# A minibinder at the surface of a PemK-like toxin

The surface this binder covers has two neighboring parts. One is a helix that displays methionines and other nonpolar side chains between a lysine and an arginine. The other is a stretch of strands and loop, offering more nonpolar groups, exposed backbone and a few charges. They belong to a PemK-like, MazF-like toxin of a type II toxin-antitoxin system from Alphaproteobacteria.

Target sequence: MAADVWRYPYLWHCQHGDGDTEGRKARPVAFVAVLPGKAEGTNLFILAITSPQPGRDRVAVGVPEIERRGAGLDAIPLWIIVDEYNHDILESSAYFEPGARIGAFSPSFHKKVMSAFMATVRAGQSKAIPRAD

Starting binder, 90 residues: SVLEEVQLLEMKVQAAELIFPGYSDEKLGNTMMKLIEKAIKAVKDDKDTVKELKKIKKMAGKDLKKAVKMLDKLVKKLEKEDAERQAANQ

Computed backbone of the complex, before any changes:
């Protein structure tokens, strides 16, 4: 189960702090982790994919050309933001639409993104944005 | 490869422990058991690895810390075997 790439109405941490609850437009996102639970359902940890190069204060992973082509993403420079994430529950989410799946990254790139993400969490530099409350 | 699948399993378990620090050992153990079931399906042709993963899955329901330690040992065993294979091919 490689990192899936979907269109998802990602909610940025700054938007959540301003009281927004729904996110804006659907954008490409990556599922960095899909962790099963029992009663709660399937936990999704969702990272934004963005075309502008992130500012120096952000932690991001550049998407190699072969990976963006393999996942069905646009032929432009892309970055995965790893210093924040949306947390959602698949079975109860209001935000997944049929046919929104774009593709997936390779297992090796998935491992790279997951490693970078876990490093931000260990350093206390990852901001969680809950979508399932 | 079998090594890659078991390494991914360990990374997912580590992510669960890291992201859910308030989870009980029971909840983390249930998550680990389900992750192991998916890994077993992915490596079903390696009967020795499947046997080890089944032992780890049972332990995840009994003693999470021991199960995590057993998974690390399995990863290190598979890494050693992979290194020996590559050295033999030089």
């Amino acid at each position: 189960m490689a990192a899936d790439v979907w269109r998802y109405p990602y909610l940025w941490h700054c938007q959540h702090g301003d009281g927004d609850t729904e996110g804006r437009k659907a954008r490409p996102v990556a599922f960095v982790a899909v962790l099963p639970g029992k009663a709660e359902g399937t936990n999704l940890f969702i990272l934004a994919i963005t075309s502008p190069q992130p500012g120096r204060d952000r932690v991001a992973v550049g998407v190699p050309e072969i990976e963006r082509r393999g996942a069905g993403l646009d032929a432009i420079p892309l970055w995965i933001i790893v210093d924040e994430y949306n947390h959602d529950i698949l079975e109860s989410s209001a935000y997944f639409e049929p046919g929104a799946r774009i593709g997936a990254f390779s297992p090796s790139f998935h491992k790279k993104v997951m490693s970078a993400f876990m490093a931000t969490v260990r350093a206390g530099q990852s901001k969680a944005i809950p979508r399932a409350d | 490869s079998v090594l890659e699948e078991v390494q991914l399993l360990e990374m997912k378990v580590q992510a669960a422990e890291l992201i859910f620090p308030g989870y009980s050992d029971e909840k983390l153990g249930n998550t680990m058991m389900k992750l192991i079931e998916k890994a077993i399906k992915a490596v079903k042709d390696d009967k020795d690895t499947v046997k080890e993963l089944k032992k780890i899955k049972k332990m995840a329901g009994k003693d999470l810390k021991k199960a995590v330690k057993m998974l690390d040992k399995l990863v290190k065993k598979l890494e050693k075997e992979d290194a020996e294979r590559q050295a033999a091919n030089q």

All complexes here are computed models, and every binding outcome is a prediction drawn from them rather than a measurement. Each step makes one mutation in the binder and compares the result with the incumbent, the best design so far.

## Helix 1 against the target helix

Met11Glu leaves the design a far weaker predicted binder than the starting sequence. Binder Met11, on helix 1, lies against Lys111, Met114 and Ser115 of the target helix. With glutamate there is no reliable model of the complex, so new contacts cannot be read. A likely cost is stripping water from a carboxylate where a nonpolar chain used to sit, even with a lysine nearby.

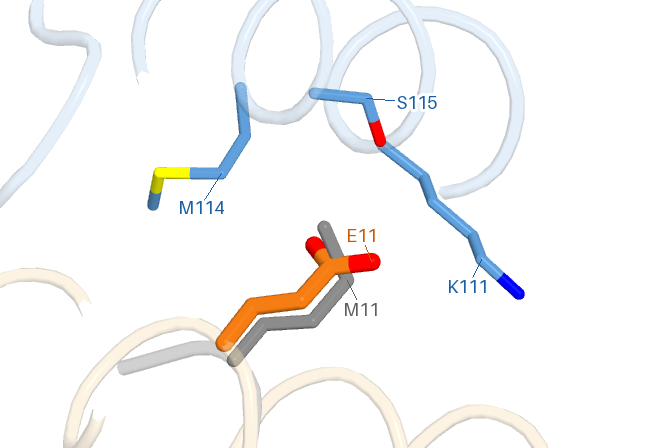
Met11Glu, with the old side chain in gray, the new one in orange, and target Lys111, Met114 and Ser115 in blue. Throughout, dashed lines are the polar contacts of just the one model drawn; the description keeps to bonds found in a majority of the models.

Modeling suggests that Met11Ala greatly loosens binding relative to the incumbent. Again the binder cannot be placed with confidence. Alanine brings no charge and little bulk, which implies that the packing supplied by methionine matters in itself.

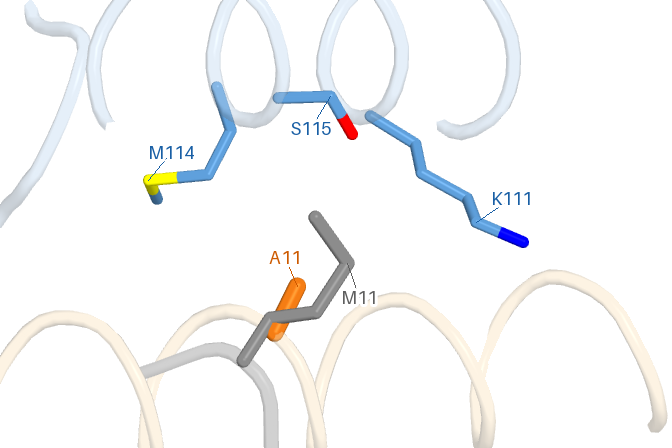
Met11Ala beside target Lys111, Met114 and Ser115.

Against the target, the Met11Phe variant is predicted to perform far worse than the incumbent. It too lacks a dependable bound arrangement. Nonpolar bulk alone seems insufficient: methionine can bend along a helix surface where a rigid ring may not fit.

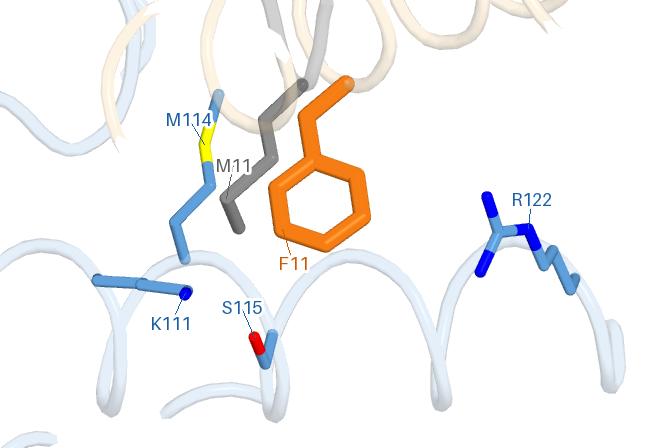
Met11Phe with target Lys111, Met114, Ser115 and Arg122.

Leu18Val makes for a weaker binder in the prediction. Farther along helix 1, binder Leu18 reaches target Val121 and Arg122, whereas the shorter valine reaches only Val121. Elsewhere, binder Tyr23 gains a hydrogen bond to the backbone of target Lys38, binder Lys27 comes near that lysine's like charge, and binder Lys34 loses its bond to the backbone of target Gly37. Lost reach is a plausible cause, though these shifts may contribute.

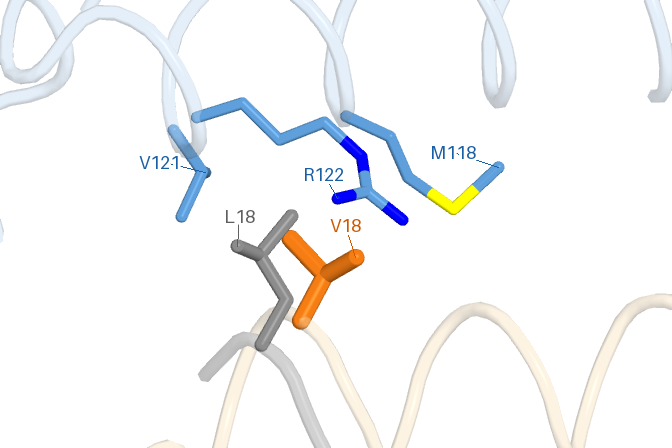
Leu18Val facing target Met118, Val121 and Arg122.

The modeled complex suggests that Leu8Gln loosens binding. On helix 1, binder Leu8 rests against target Lys111, while glutamine only grazes target Pro107. The hydrogen bond from binder Gln7 to target Lys111 also goes, as does the contact of binder Met11 with target Ser115. In this design, leucine may help seat its neighbors by leaning on the lysine's hydrocarbon stem.

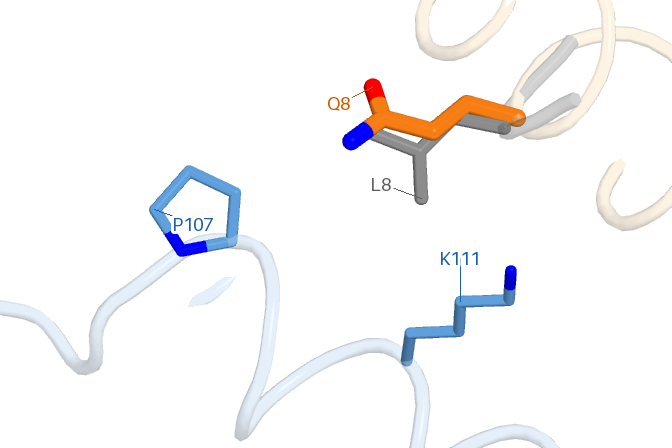
Leu8Gln near target Pro107 and Lys111.

## The target's strands and the helix beside them

The Lys34Ser variant is predicted to perform about on par with the incumbent, which stays in place. Binder Lys34, on helix 2, touches target Pro36 and hydrogen-bonds to the backbone of target Gly37. Serine keeps only the proline contact, so the bond appears to be worth little, perhaps because water can replace it.

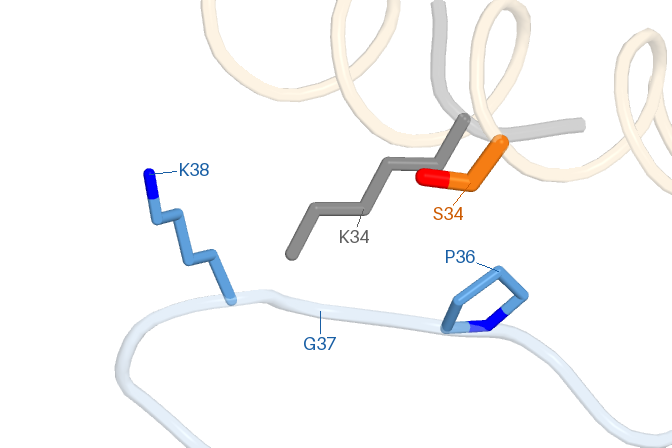
Lys34Ser alongside target Pro36, Gly37 and Lys38.

Ile19Trp leaves the binder weaker by prediction. Binder Ile19, at the end of helix 1, meets target Phe45 and Phe117, where strand and helix come together. Tryptophan keeps both, adds target Leu35, Met118 and Val121, and hydrogen-bonds to target Tyr85. However, binder Leu18 loses target Arg122, binder Phe20 loses target Phe45, and binder Lys34 loses its backbone bond. The large ring seems to win its contacts at its neighbors' expense.

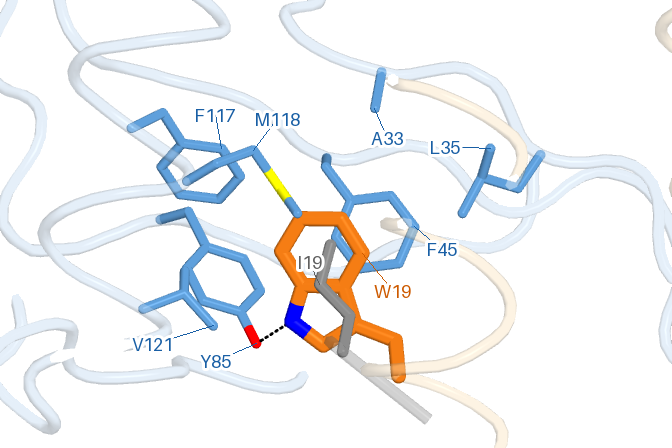
Ile19Trp among target Leu35, Phe45, Tyr85, Phe117, Met118 and Val121.

Modeling indicates that Met11His sharply loosens binding. No trustworthy placement emerges to compare with methionine's contacts on the target helix. Histidine is both rigid and polar, so it may combine a poor shape with a cost for burial.

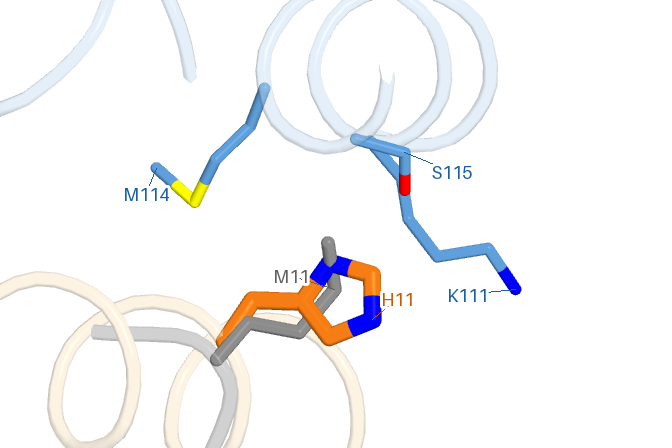
Met11His next to target Lys111, Met114 and Ser115.

The Lys34Glu variant is expected to do about as well as the incumbent and is not kept. Like serine, glutamate holds on to target Pro36 and gives up the bond to target Gly37. Tolerance of a reversed charge suggests that this position asks little of its side chain's tip.

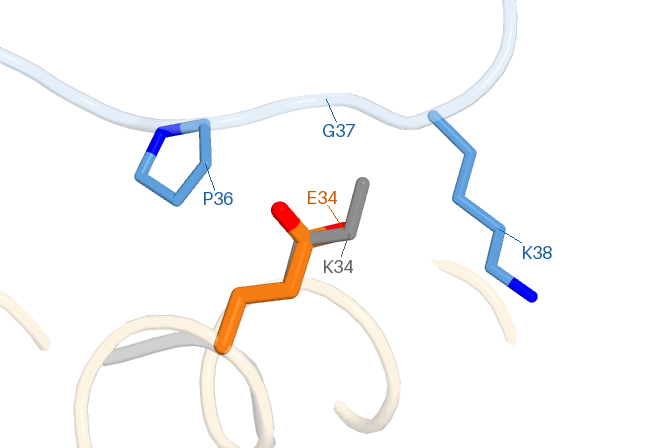
Lys34Glu with target Pro36, Gly37 and Lys38.

Met11Gln yields a weaker predicted binder, though the drop is smaller than for the earlier replacements here. Glutamine still lies against target Lys111 and Met114, and it hydrogen-bonds to target Ser115 and the Lys111 backbone. Binder Ala16 also picks up target Leu35. A flexible, neutral chain of similar length probably preserves the fit, while its hydrogen bonds fail to repay the loss of nonpolar character.

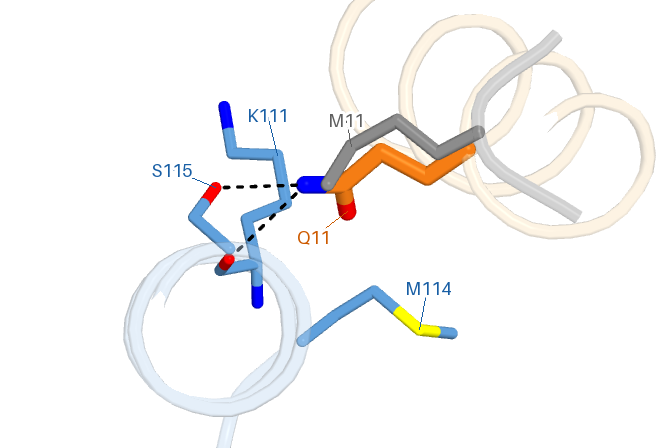
Met11Gln against target Lys111, Met114 and Ser115.

The calculation suggests that Leu35Phe loosens binding by a wide margin. The binder's own Leu35, on helix 2, sits against target Pro36, and with phenylalanine the bound position becomes uncertain. The ring may crowd the target strand or disturb the binder's helices, but there are no contacts to settle the matter.

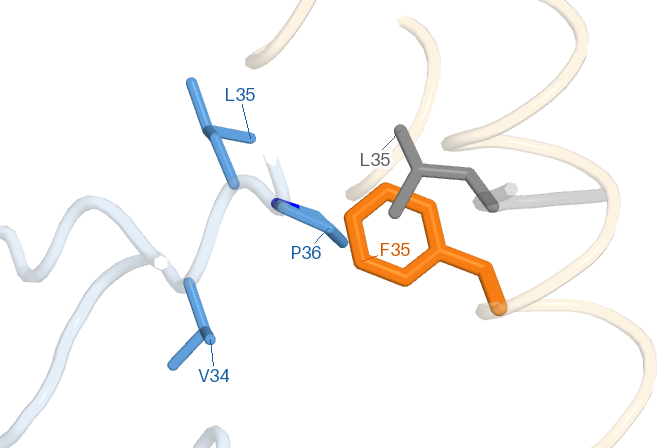
Binder Leu35Phe opposite target Val34, Leu35 and Pro36.

Against the target, the Ile19Leu variant is predicted to perform far better, and it becomes the incumbent. Leucine touches target Phe45 and Phe117 just as isoleucine does, so the differences lie elsewhere. Binder Met11 gains target Met118, binder Tyr23 gains target Gly37, and the Leu35 residues of the two chains meet. In exchange, binder Leu8 leaves target Lys111, binder Leu18 leaves target Val121, and binder Tyr23 loses its hydrogen bond to target Glu40.

Leucine is the same size as isoleucine but branches one carbon farther from the backbone, which generally suits a helix better. That shape may let both binder helices settle more comfortably on the target, although the contacts alone do not explain so large a gain.

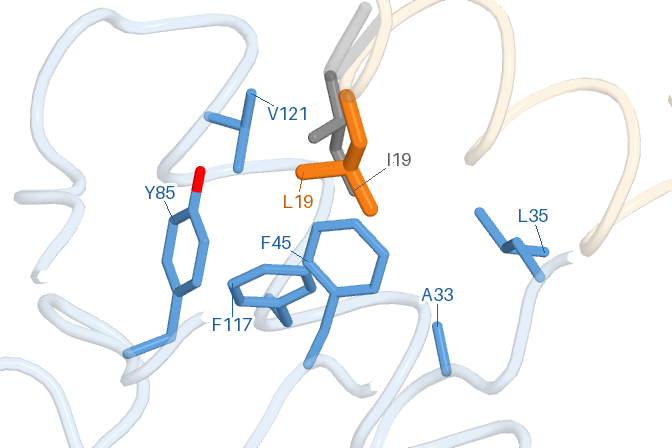
Ile19Leu surrounded by target Ala33, Leu35, Phe45, Tyr85, Phe117 and Val121.

## The charged rim

Glu4Asp leaves an about equally good predicted binder, and the incumbent stands. Binder Glu4, early in helix 1, only brushes target Lys111. Aspartate forms a salt bridge with it and touches target Pro107, while binder Leu8 gains target Pro107, His110 and Lys111. These additions bring no clear benefit, possibly because water competes well at this edge.

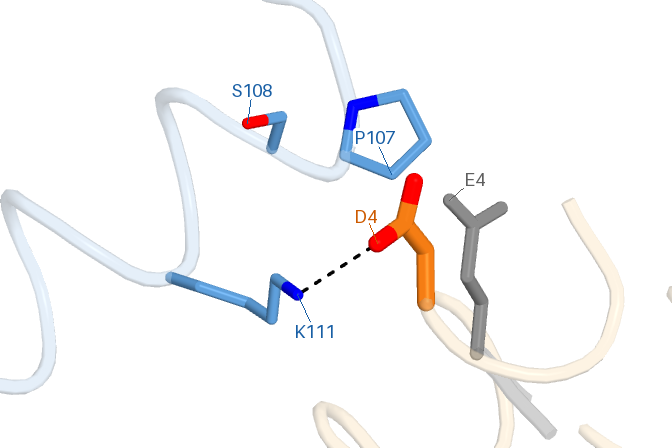
Glu4Asp near target Pro107, Ser108 and Lys111.

The modeled complex suggests that Lys27Glu tightens binding, and it joins Ile19Leu in the incumbent. Binder Lys27, on helix 2, makes only glancing contact with target Lys38, another positive charge. Glutamate lies along that lysine and forms a salt bridge with it. The gain probably comes from removing a repulsion and adding an attraction in one mutation.

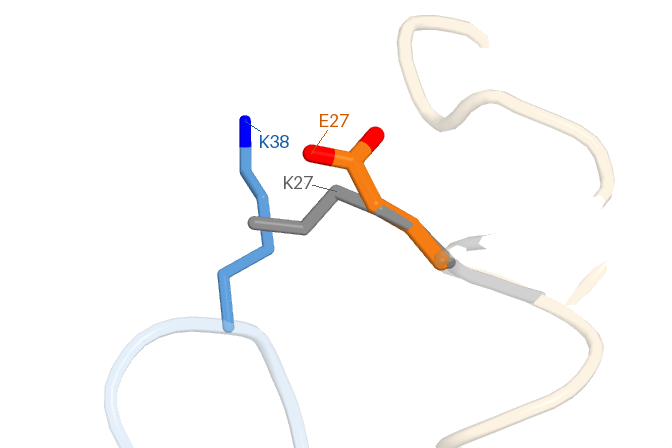
Lys27Glu and target Lys38.

Tried on this new incumbent, the Glu4Asp variant again performs about on par in the prediction and is not carried forward. Aspartate and binder Leu8 gain the same contacts as before, while a salt bridge that the incumbent has between binder Lys34 and target Glu40 is lost. That trade cannot be the whole explanation, since the mutation is also neutral without it. Unlike Lys27Glu, this swap leaves the charge unchanged.

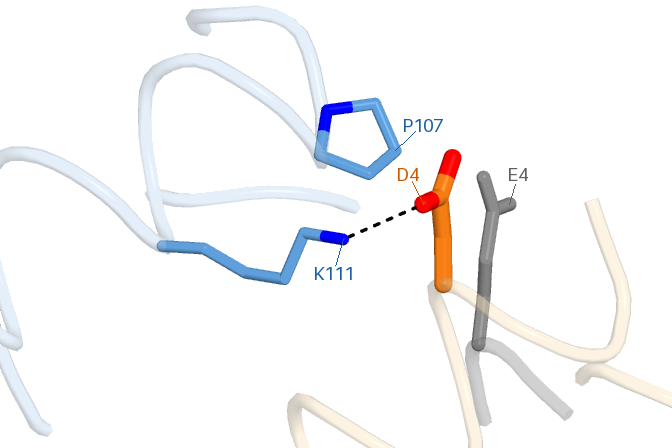
Glu4Asp beside target Pro107 and Lys111.

## The middle of helix 1

Ala15Lys leaves the design a far weaker predicted binder and is set aside. Binder Ala15 tucks its methyl group against target Met118. Lysine extends across target Leu35, Met114 and Met118 and hydrogen-bonds to the backbone of target Val32. Binder Leu19, Phe20 and Lys34 gain contacts along the target strand, but binder Gln7 loses its bond to target Lys111, and binder Met11 loses target Lys111 and Ser115. The likely reading is that lysine buries a charge among nonpolar groups and pries helix 1 from its seat.

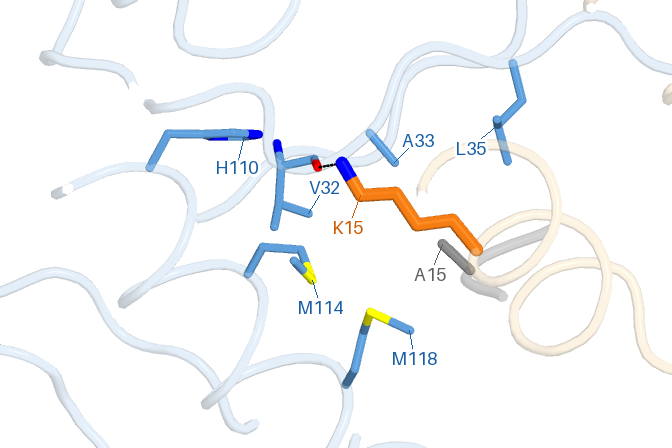
Ala15Lys among target Val32, Leu35, Met114 and Met118.

## The interface as a whole

The best design overall carries Ile19Leu and Lys27Glu. Its interface is modeled with confidence, and it is predicted to bind far better than the start.

Final sequence: SVLEEVQLLEMKVQAAELLFPGYSDEELGNTMMKLIEKAIKAVKDDKDTVKELKKIKKMAGKDLKKAVKMLDKLVKKLEKEDAERQAANQ

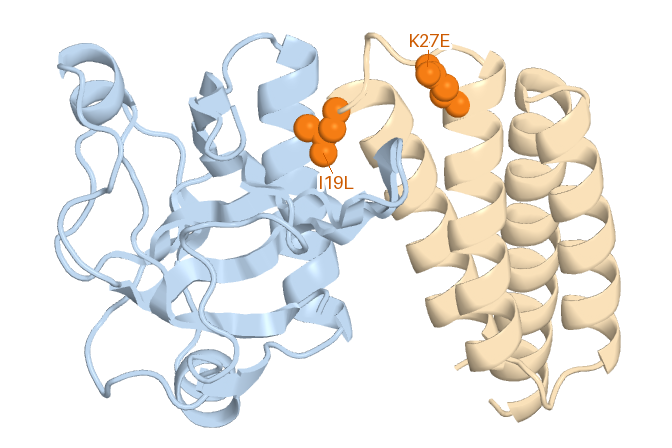
The final complex, with the target in pale blue, the binder in pale orange, and the side chains of binder Leu19 and Glu27 as orange spheres.

The predictions favor a binder whose nonpolar side chains match this surface in shape. On helix 1, that means flexible methionine at position 11 against target Lys111, Met114, Ser115 and Met118, small alanine at 15, leucine at 18 reaching target Arg122, and leucine at 19 against target Phe45, Phe117 and Val121. On helix 2, leucine at 35 suits target Leu35 and Pro36, and glutamate at 27 complements target Lys38. Binder Gln7, Phe20, Tyr23 and Thr31 also make contacts, but no mutation tests them.

At the edges, the predictions accept either acidic residue at binder position 4. In the starting design they also tolerate serine or glutamate at 34 and prefer leucine to glutamine at 8. They disfavor aromatic rings at 11, 19 and 35, shorter side chains at 11 and 18, and polar or charged replacements at 11 and 15. Extra contacts alone do not improve predicted binding, so judge a side chain also by whether its neighbors stay seated on the target.